The target is a winged helix-turn-helix domain-containing protein from Halobacteriales.

Target sequence: MSERQPAEWMCNLDERIMELLKREGWATARHIERTMRMNASKGRSYERLRMLTYAGLVAPIFEDSTMYELTREGQMYLAGELDAQHQPRPNPQAV

Starting binder sequence: MSERERKVARAERYVELLRIANRFRGVILSEEQVEEIRRKLREIIVEPGSKEEKMERYEEVRAIIEEAIAKAEPSESHALEDALEELERVVEKQ

A model of the two together, with the target as the first chain:
Amino acid sequence: MSERQPAEWMCNLDERIMELLKREGWATARHIERTMRMNASKGRSYERLRMLTYAGLVAPIFEDSTMYELTREGQMYLAGELDAQHQPRPNPQAV
Amino acid sequence: MSERERKVARAERYVELLRIANRFRGVILSEEQVEEIRRKLREIIVEPGSKEEKMERYEEVRAIIEEAIAKAEPSESHALEDALEELERVVEKQ
């Protein structure tokens, strides 16, 4: 039960973002760009945050915030307690 | 949820952001400072008041955070700088 259960649409940056949120409480796309050592431009990080939000794994801290936090589901995902395939499937075209 | 309830929730989420930063990032704001920010944010966002009064309260909140940034270690200053930028967004629609 220690292994994560990712959905097919998820990428490595998604994992790193959620780990950052667990470690630091909240983050913006700019903060992710500033702190990540991988291909994590502000634009790409924002796209991933939006996809994770649609799947219910992260959420903005209030309606129009640029700061995101892990949801309970996101915490469960990182702990290997949630199958991300059972979360809403993001559609980049619709978001 | 009523408009007043939405405004209260918005102010409280910002305060929670500050408390989370204190817990996880080493941001140094005392409980007294956090409560002062809460009170002033409610005056800006929730309570009726003149634009001038709200601007004064806003500048007072900024000053508390800016003073903390000036004293902070670099890792703490990131969190406070992000919180300061978000402050503008949290009050923008009021």

All structures and binding outcomes here are computer predictions, and none was measured.

## Variant 1: R10E, L17Y, F24L

All three mutations lay in the binder's first helix. R10 had packed against target F62 and formed a salt bridge with D64. L17 had touched target W26, I61 and M67, with a backbone hydrogen bond to W26, and F24 had rested on target E24.

The variant ranked worse than the start and had no reliable pose. An acid near target D64 or a bulky ring at position 17 could each have been responsible.

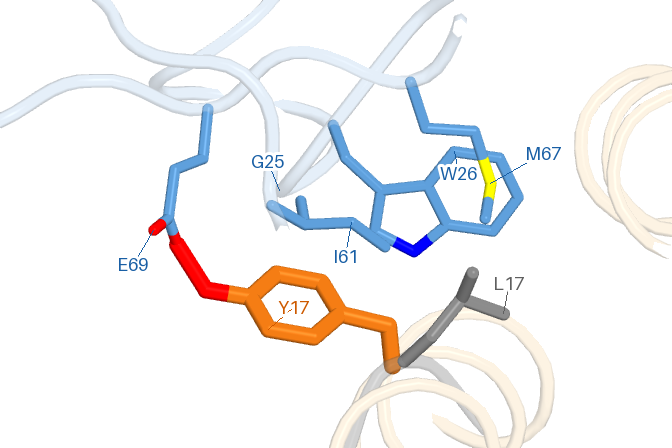
L17Y near target W26, I61 and M67, with the old side chain in gray, the new one in orange and target residues in blue. Dashes in these pictures mark polar contacts in a single prediction; some don't hold up in repeat predictions, and the text doesn't count them.

## Variant 2: L17I, R25Y, E86M

Besides changing L17, this variant replaced two polar residues. Binder R25 had paired with target E24 and hydrogen-bonded to the backbone of E24 and W26. E86, in helix 4, had hydrogen-bonded to target S65 and T66 and packed on F62, S65 and M67.

It also ranked worse, and its placement was uncertain. Methionine cannot reproduce glutamate's hydrogen bonding, and tyrosine lacks arginine's charge, so lost polar contacts were a plausible cause.

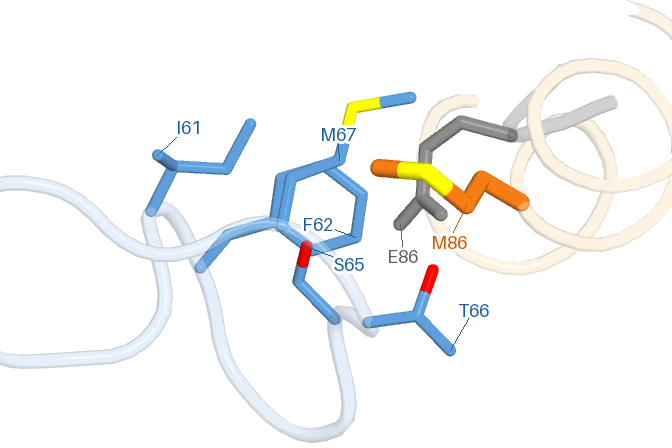
E86M beside target F62, S65, T66 and M67.

## Variant 3: E86T, R89Q

Both helix 4 residues had gripped one target loop, E86 at S65 and T66, and R89 at T66 and the backbone of D64.

The pair ranked worse, with no dependable pose, leaving the start as the working design. Both replacements are polar but shorter and uncharged, suggesting that this loop needed reach or charge as well as polarity.

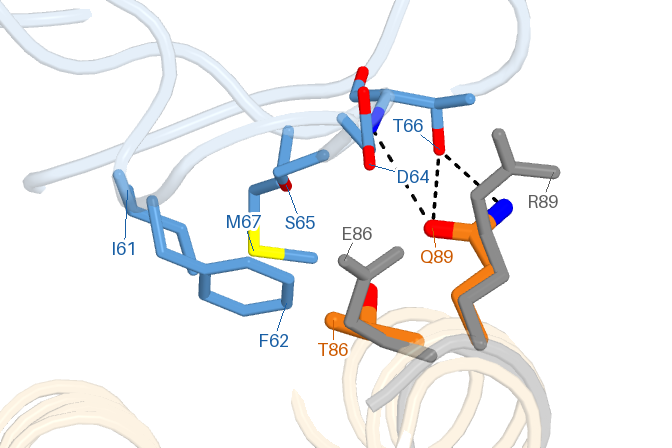
E86T and R89Q by target D64, S65 and T66.

## Variant 4: S77D, H78L

In the binder loop before helix 4, S77 had made no lasting target contact, while H78 had leaned on target R34.

This variant ranked better and became the working design. D77 formed a salt bridge with target R34, and L78 packed against both R30 and R34. Arginine offers a charged tip and a hydrocarbon stem, so an acid beside a leucine may have suited both parts. Elsewhere, binder Y14 gained contact with target F62 and M67, while R13 lost its hydrogen bond to target I61.

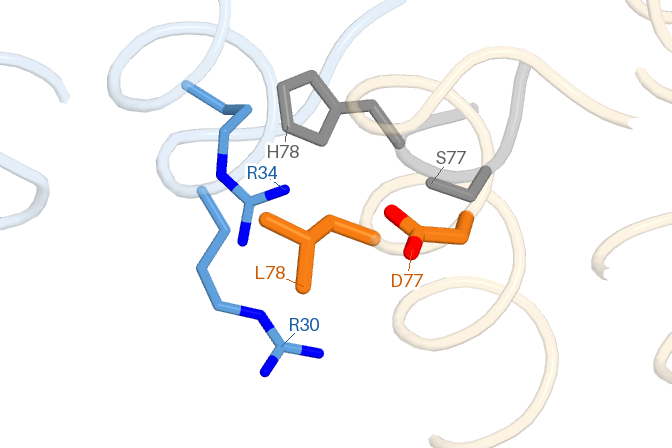
H78L and S77D with target R30 and R34, the old binder superimposed on the new pose.

## Variant 5: R10H, Y14G

Binder R10 had bridged to target D64 and touched F62, and Y14 had covered target F62 and M67.

The result ranked far worse, and the binder found no convincing position. The mutations probably stripped cover from this hydrophobic patch, and glycine may also have loosened helix 1.

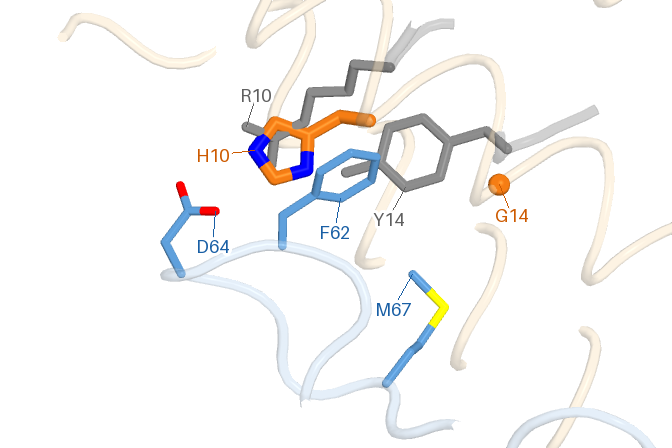
R10H and Y14G near target F62, D64 and M67, with the variant overlaid on the earlier pose.

## Variant 6: R13F, L17Y, A21G

In helix 1, R13 had formed a salt bridge with target E69 and packed on I61 and F62. L17 had sat against target W26, I61 and M67, and A21 had only grazed W26.

The variant ranked far worse and lacked a trustworthy pose. Possible causes included the missing charge at 13, crowding at 17 and a helix weakened by glycine.

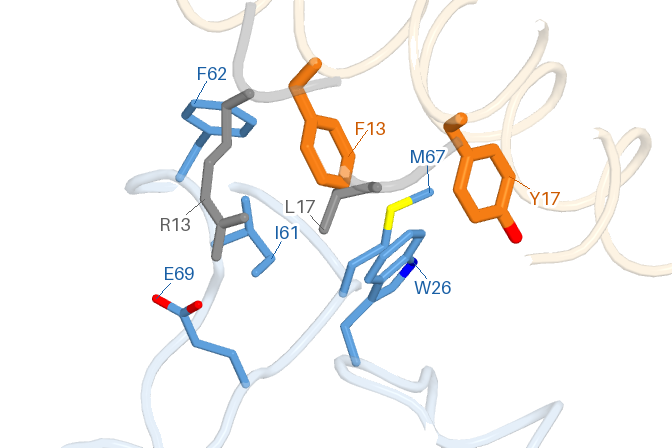
R13F and L17Y among target W26, I61, F62, M67 and E69.

## Variant 7: L17A, F24R

Binder L17 still lay against target W26, I61 and M67, whereas F24 had no steady partner in the working design.

These mutations ranked better, and both were carried forward. A17 kept the packing and backbone hydrogen bond with target W26. R24 formed a salt bridge with target E24 and hydrogen-bonded to the backbone of E24 and W26, apparently taking over from binder R25, which lost its bond to the E24 backbone. Binder R13 regained its bond to target I61, though R10 lost its bridge to D64.

The smaller alanine may have let the helix settle while arginine anchored it, but their contributions could not be separated.

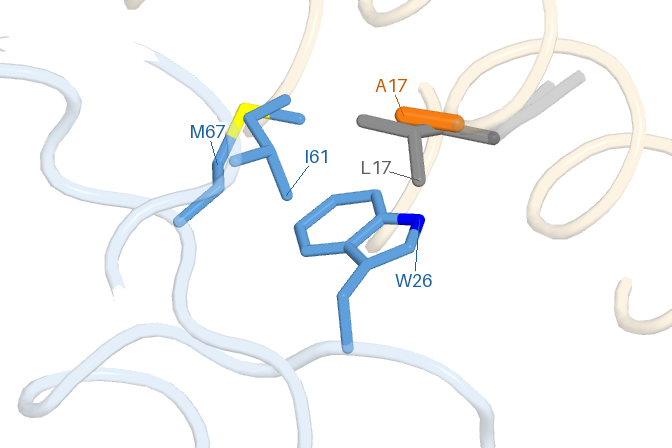
L17A facing target W26, I61 and M67.

## Variant 8: R23W, V27N, R62K

None of these binder residues, in helix 1, the following loop and helix 3 respectively, had held a steady target contact.

The ranking was essentially unchanged, so the working design stayed. The replacements made no steady contacts either, and the hydrogen bonds gained elsewhere, including binder R24 to target H31, brought no evident benefit.

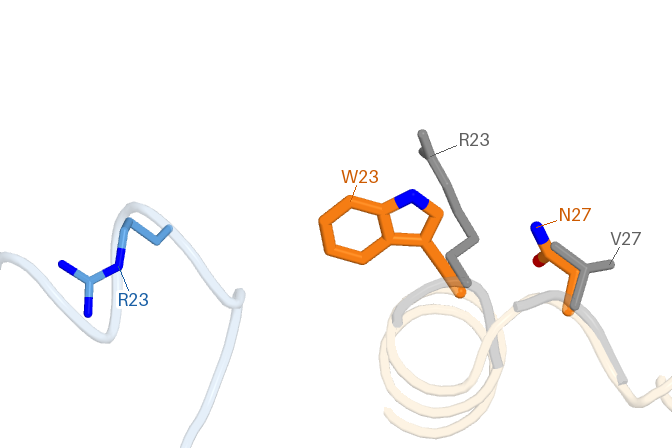
Binder mutations R23W and V27N, shown with target R23.

## Variant 9: E12K, A17L

Binder E12 had no regular target partner. A17, which had packed on and hydrogen-bonded to target W26, went back to leucine.

This combination ranked far worse and gave no reliable pose. Leucine had been accommodated earlier, but may no longer have fitted with R24 in place. The charge reversal at 12 could also have disturbed the binder.

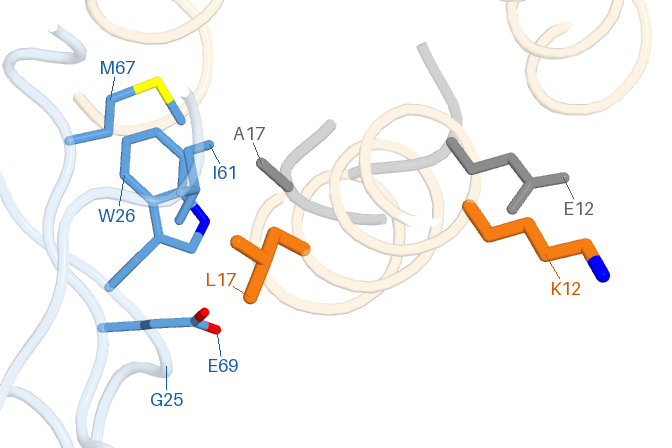
A17L and E12K, shown with target W26, I61, M67 and E69.

## Variant 10: R13L, A17K, E86Q

Binder R13 had bonded to target E69 and the I61 backbone, and A17 had sat on target W26. E86 had hydrogen-bonded to target S65 and T66, including the T66 backbone.

The variant ranked far worse, with its pose unresolved. Glutamine keeps roughly glutamate's shape without its charge, but the removal of R13 and a long lysine beside target W26 were equally plausible causes.

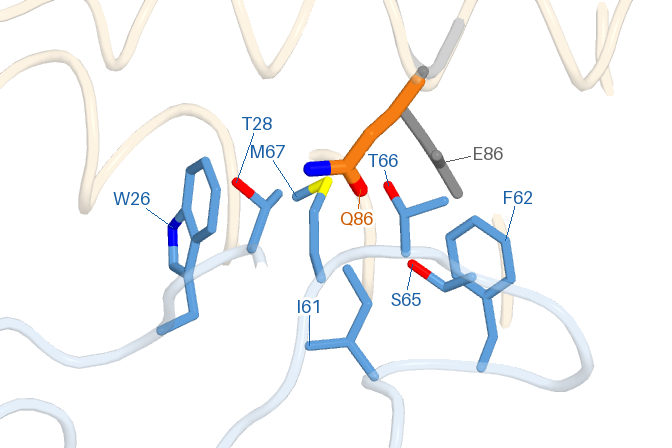
E86Q near target S65, T66 and M67, with the variant overlaid on the earlier pose.

## Variant 11: I20Y, E86K

Binder I20 had packed against target W26, and E86 had held the target's S65 and T66.

Again the outcome ranked far worse, without a credible pose. Lysine's amine donates hydrogen bonds where a carboxylate accepts them, so it probably mismatched the loop. Tyrosine may also have crowded target W26.

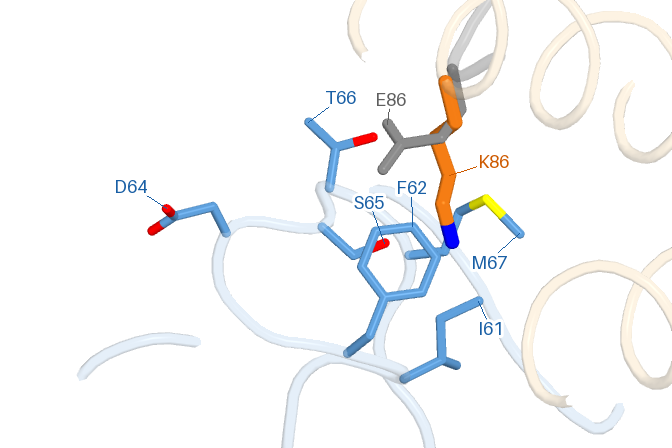
E86K near target S65, T66 and M67, with the variant overlaid on the earlier pose.

## Variant 12: R23W, R39S, A83F

Binder R23 in helix 1 and R39 in helix 2 had lacked steady target contacts. A83 in helix 4 had just brushed target W26 and M67.

The trio ranked better and became the working design. W23 packed on target E24, F83 only skimmed W26, and S39 made no steady contact. Binder A17 gained packing on target M67, while R24 and D82 gained hydrogen bonds to target H31 and T28, respectively. Binder Y14 and E86 lost contact with target F62.

R23W had brought no gain in variant 8, so its companions may have helped reposition the binder. The contacts did not single out a cause.

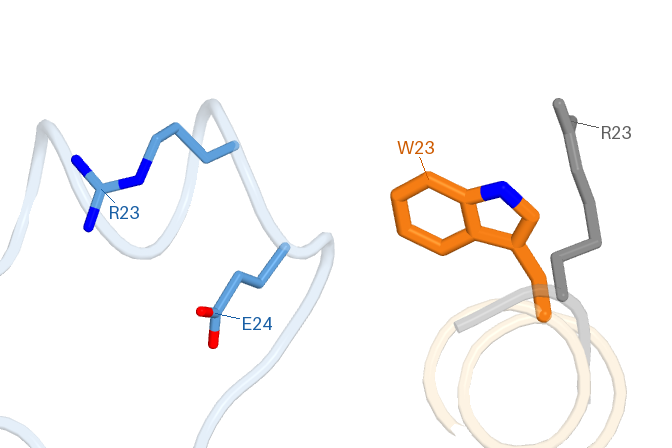
Binder R23W beside target R23 and E24.

## Variant 13: Y14K, A17L, L78F

Binder Y14 had packed on target M67, A17 on W26 and M67, and L78 on R34.

The variant ranked far worse, and no pose could be trusted. A second setback involving A17L strengthened the suspicion that space there was tight, although a charge beside target M67 or a ring at 78 could have contributed.

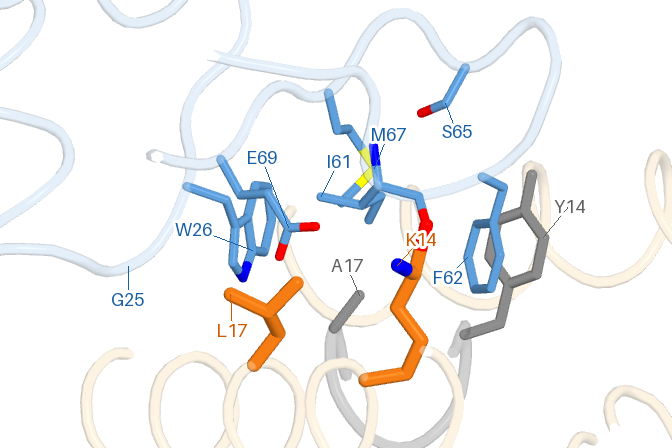
A17L and Y14K near target W26, I61, F62 and M67.

## Variant 14: R62K, E85D

Binder R62 had no lasting target contact, and E85 in helix 4 had formed a salt bridge with target R30.

This one ranked about the same and was not kept. D85 preserved the bridge, and K62 still had no partner. At position 85, charge seemed to matter more than length.

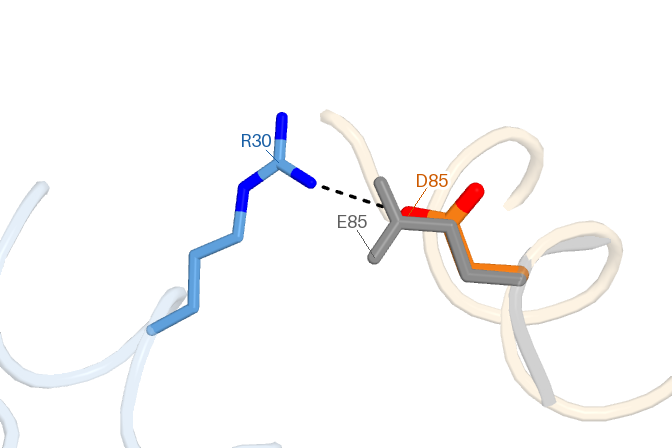
E85D beside target R30.

## Variant 15: R13Y, R24F, E76L

Binder R13 had bonded to target E69 and the I61 backbone, and R24 to target E24, H31 and the W26 backbone. E76, in a binder loop, had barely reached target R34.

The variant ranked far worse. Y13 packed on target I61 and F62, F24 packed on target R23, E24 and G25, and L76 had no steady contact. Packing apparently could not replace the arginines' polar bonds, even with binder R25 bridging to target E24.

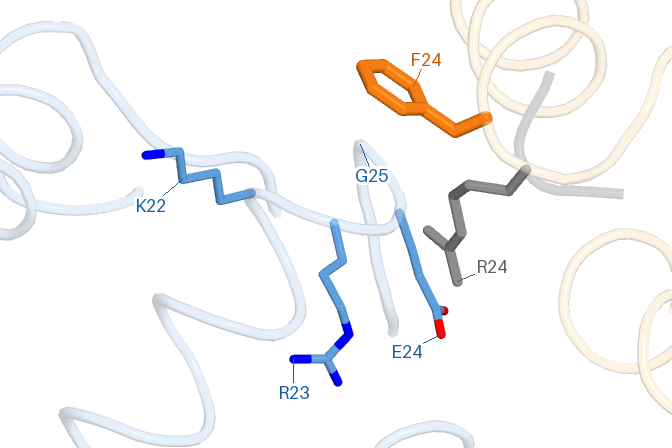
Binder R24F by target R23, E24 and G25, the old binder superimposed on the new pose.

## Variant 16: A21Y, K93A

Binder A21 had lightly touched target W26, and K93, near the end of helix 4, had only grazed target D64.

The ranking held level, and the working design was retained. Y21 still only brushed target W26, and A93 had no steady contact. Binder R24 lost its bonds to target E24 and W26, perhaps offset by new packing of binder Y14 on target I61 and F83 on M67.

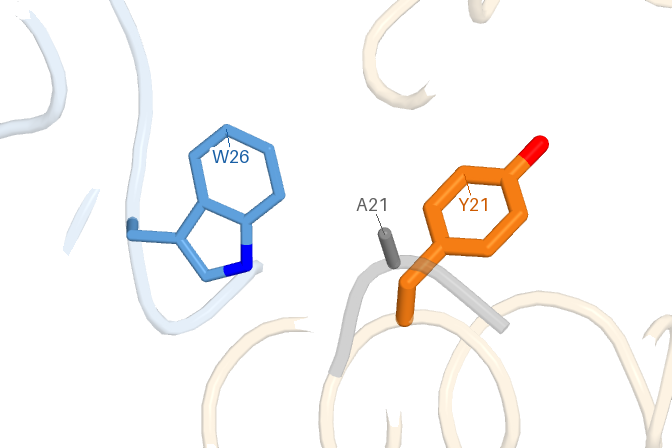
A21Y next to target W26.

## Variant 17: R13G, R24T

Binder R13 had linked helix 1 to target I61 and E69, and R24 had linked it to target E24, W26 and H31.

The pair ranked far worse. G13 scarcely touched target F62. T24 kept packing on target E24 and bonded to its backbone, but lost the salt bridge and the bonds to W26 and H31. As in variant 15, at least one arginine appeared important, though they were changed together.

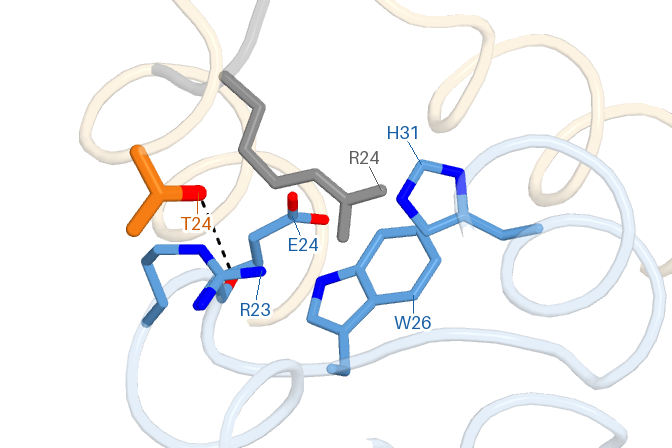
Binder R24T near target E24, W26 and H31.

## Variant 18: R10D, E76L, D82E

Binder R10 had packed on target F62, and E76 had been at the fringe of R34. D82, in helix 4, had packed on target W26 and T28, hydrogen-bonded to T28 and bridged to R30.

This variant ranked far worse. Neither D10 nor L76 held a target contact. E82 still touched target W26 and bonded to T28 but lost the R30 bridge, so the extra methylene may have misplaced its charge. An acid at 10 may also have been unwelcome near target D64.

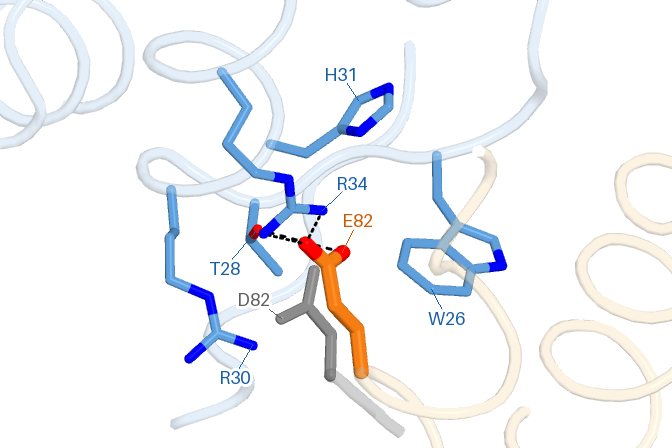
D82E among target W26, T28 and R30.

## What the predictions favor

The best design was variant 12, which carried L17A, R23W, F24R, R39S, S77D, H78L and A83F. It ranked far better than the start, with a confidently predicted interface.

Final binder sequence: MSERERKVARAERYVEALRIANWRRGVILSEEQVEEIRSKLREIIVEPGSKEEKMERYEEVRAIIEEAIAKAEPSEDLALEDFLEELERVVEKQ

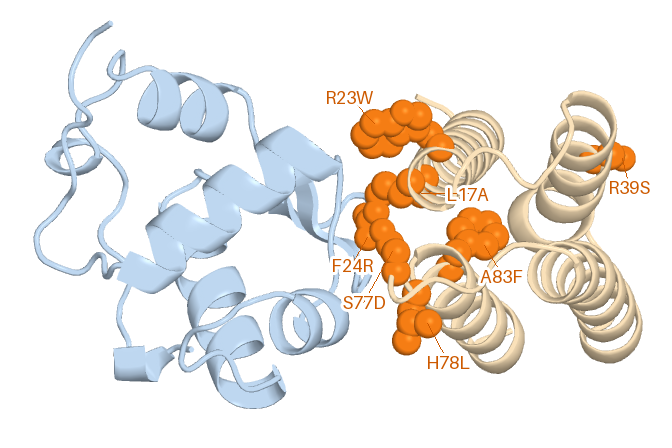
The final complex, with the target in pale blue, the binder in pale orange and side chains that differ from the start as orange spheres.

The predictions favor a hydrophobic center on target W26 and M67, covered by binder Y14, A17, I20 and A79, with a small side chain at 17. They favor arginines on either side, at binder 13 for target E69 and the I61 backbone, and at 24 for target E24, W26 and H31.

Along helix 4, they favor aspartate at 82 for target T28 and R30, either acid at 85 for R30, and glutamate at 86 with arginine at 89 for the target's S65 and T66. Binder L78 covers target R34. D77 arrived with it but no longer bridged to R34 in the final model, so its value is less certain.

The changes to avoid are added bulk at 17, loss of the arginines at 13 and 24, replacement of E86, acids at 10 and glycines in helix 1. Every variant combined mutations, so these preferences are inferred from patterns across variants.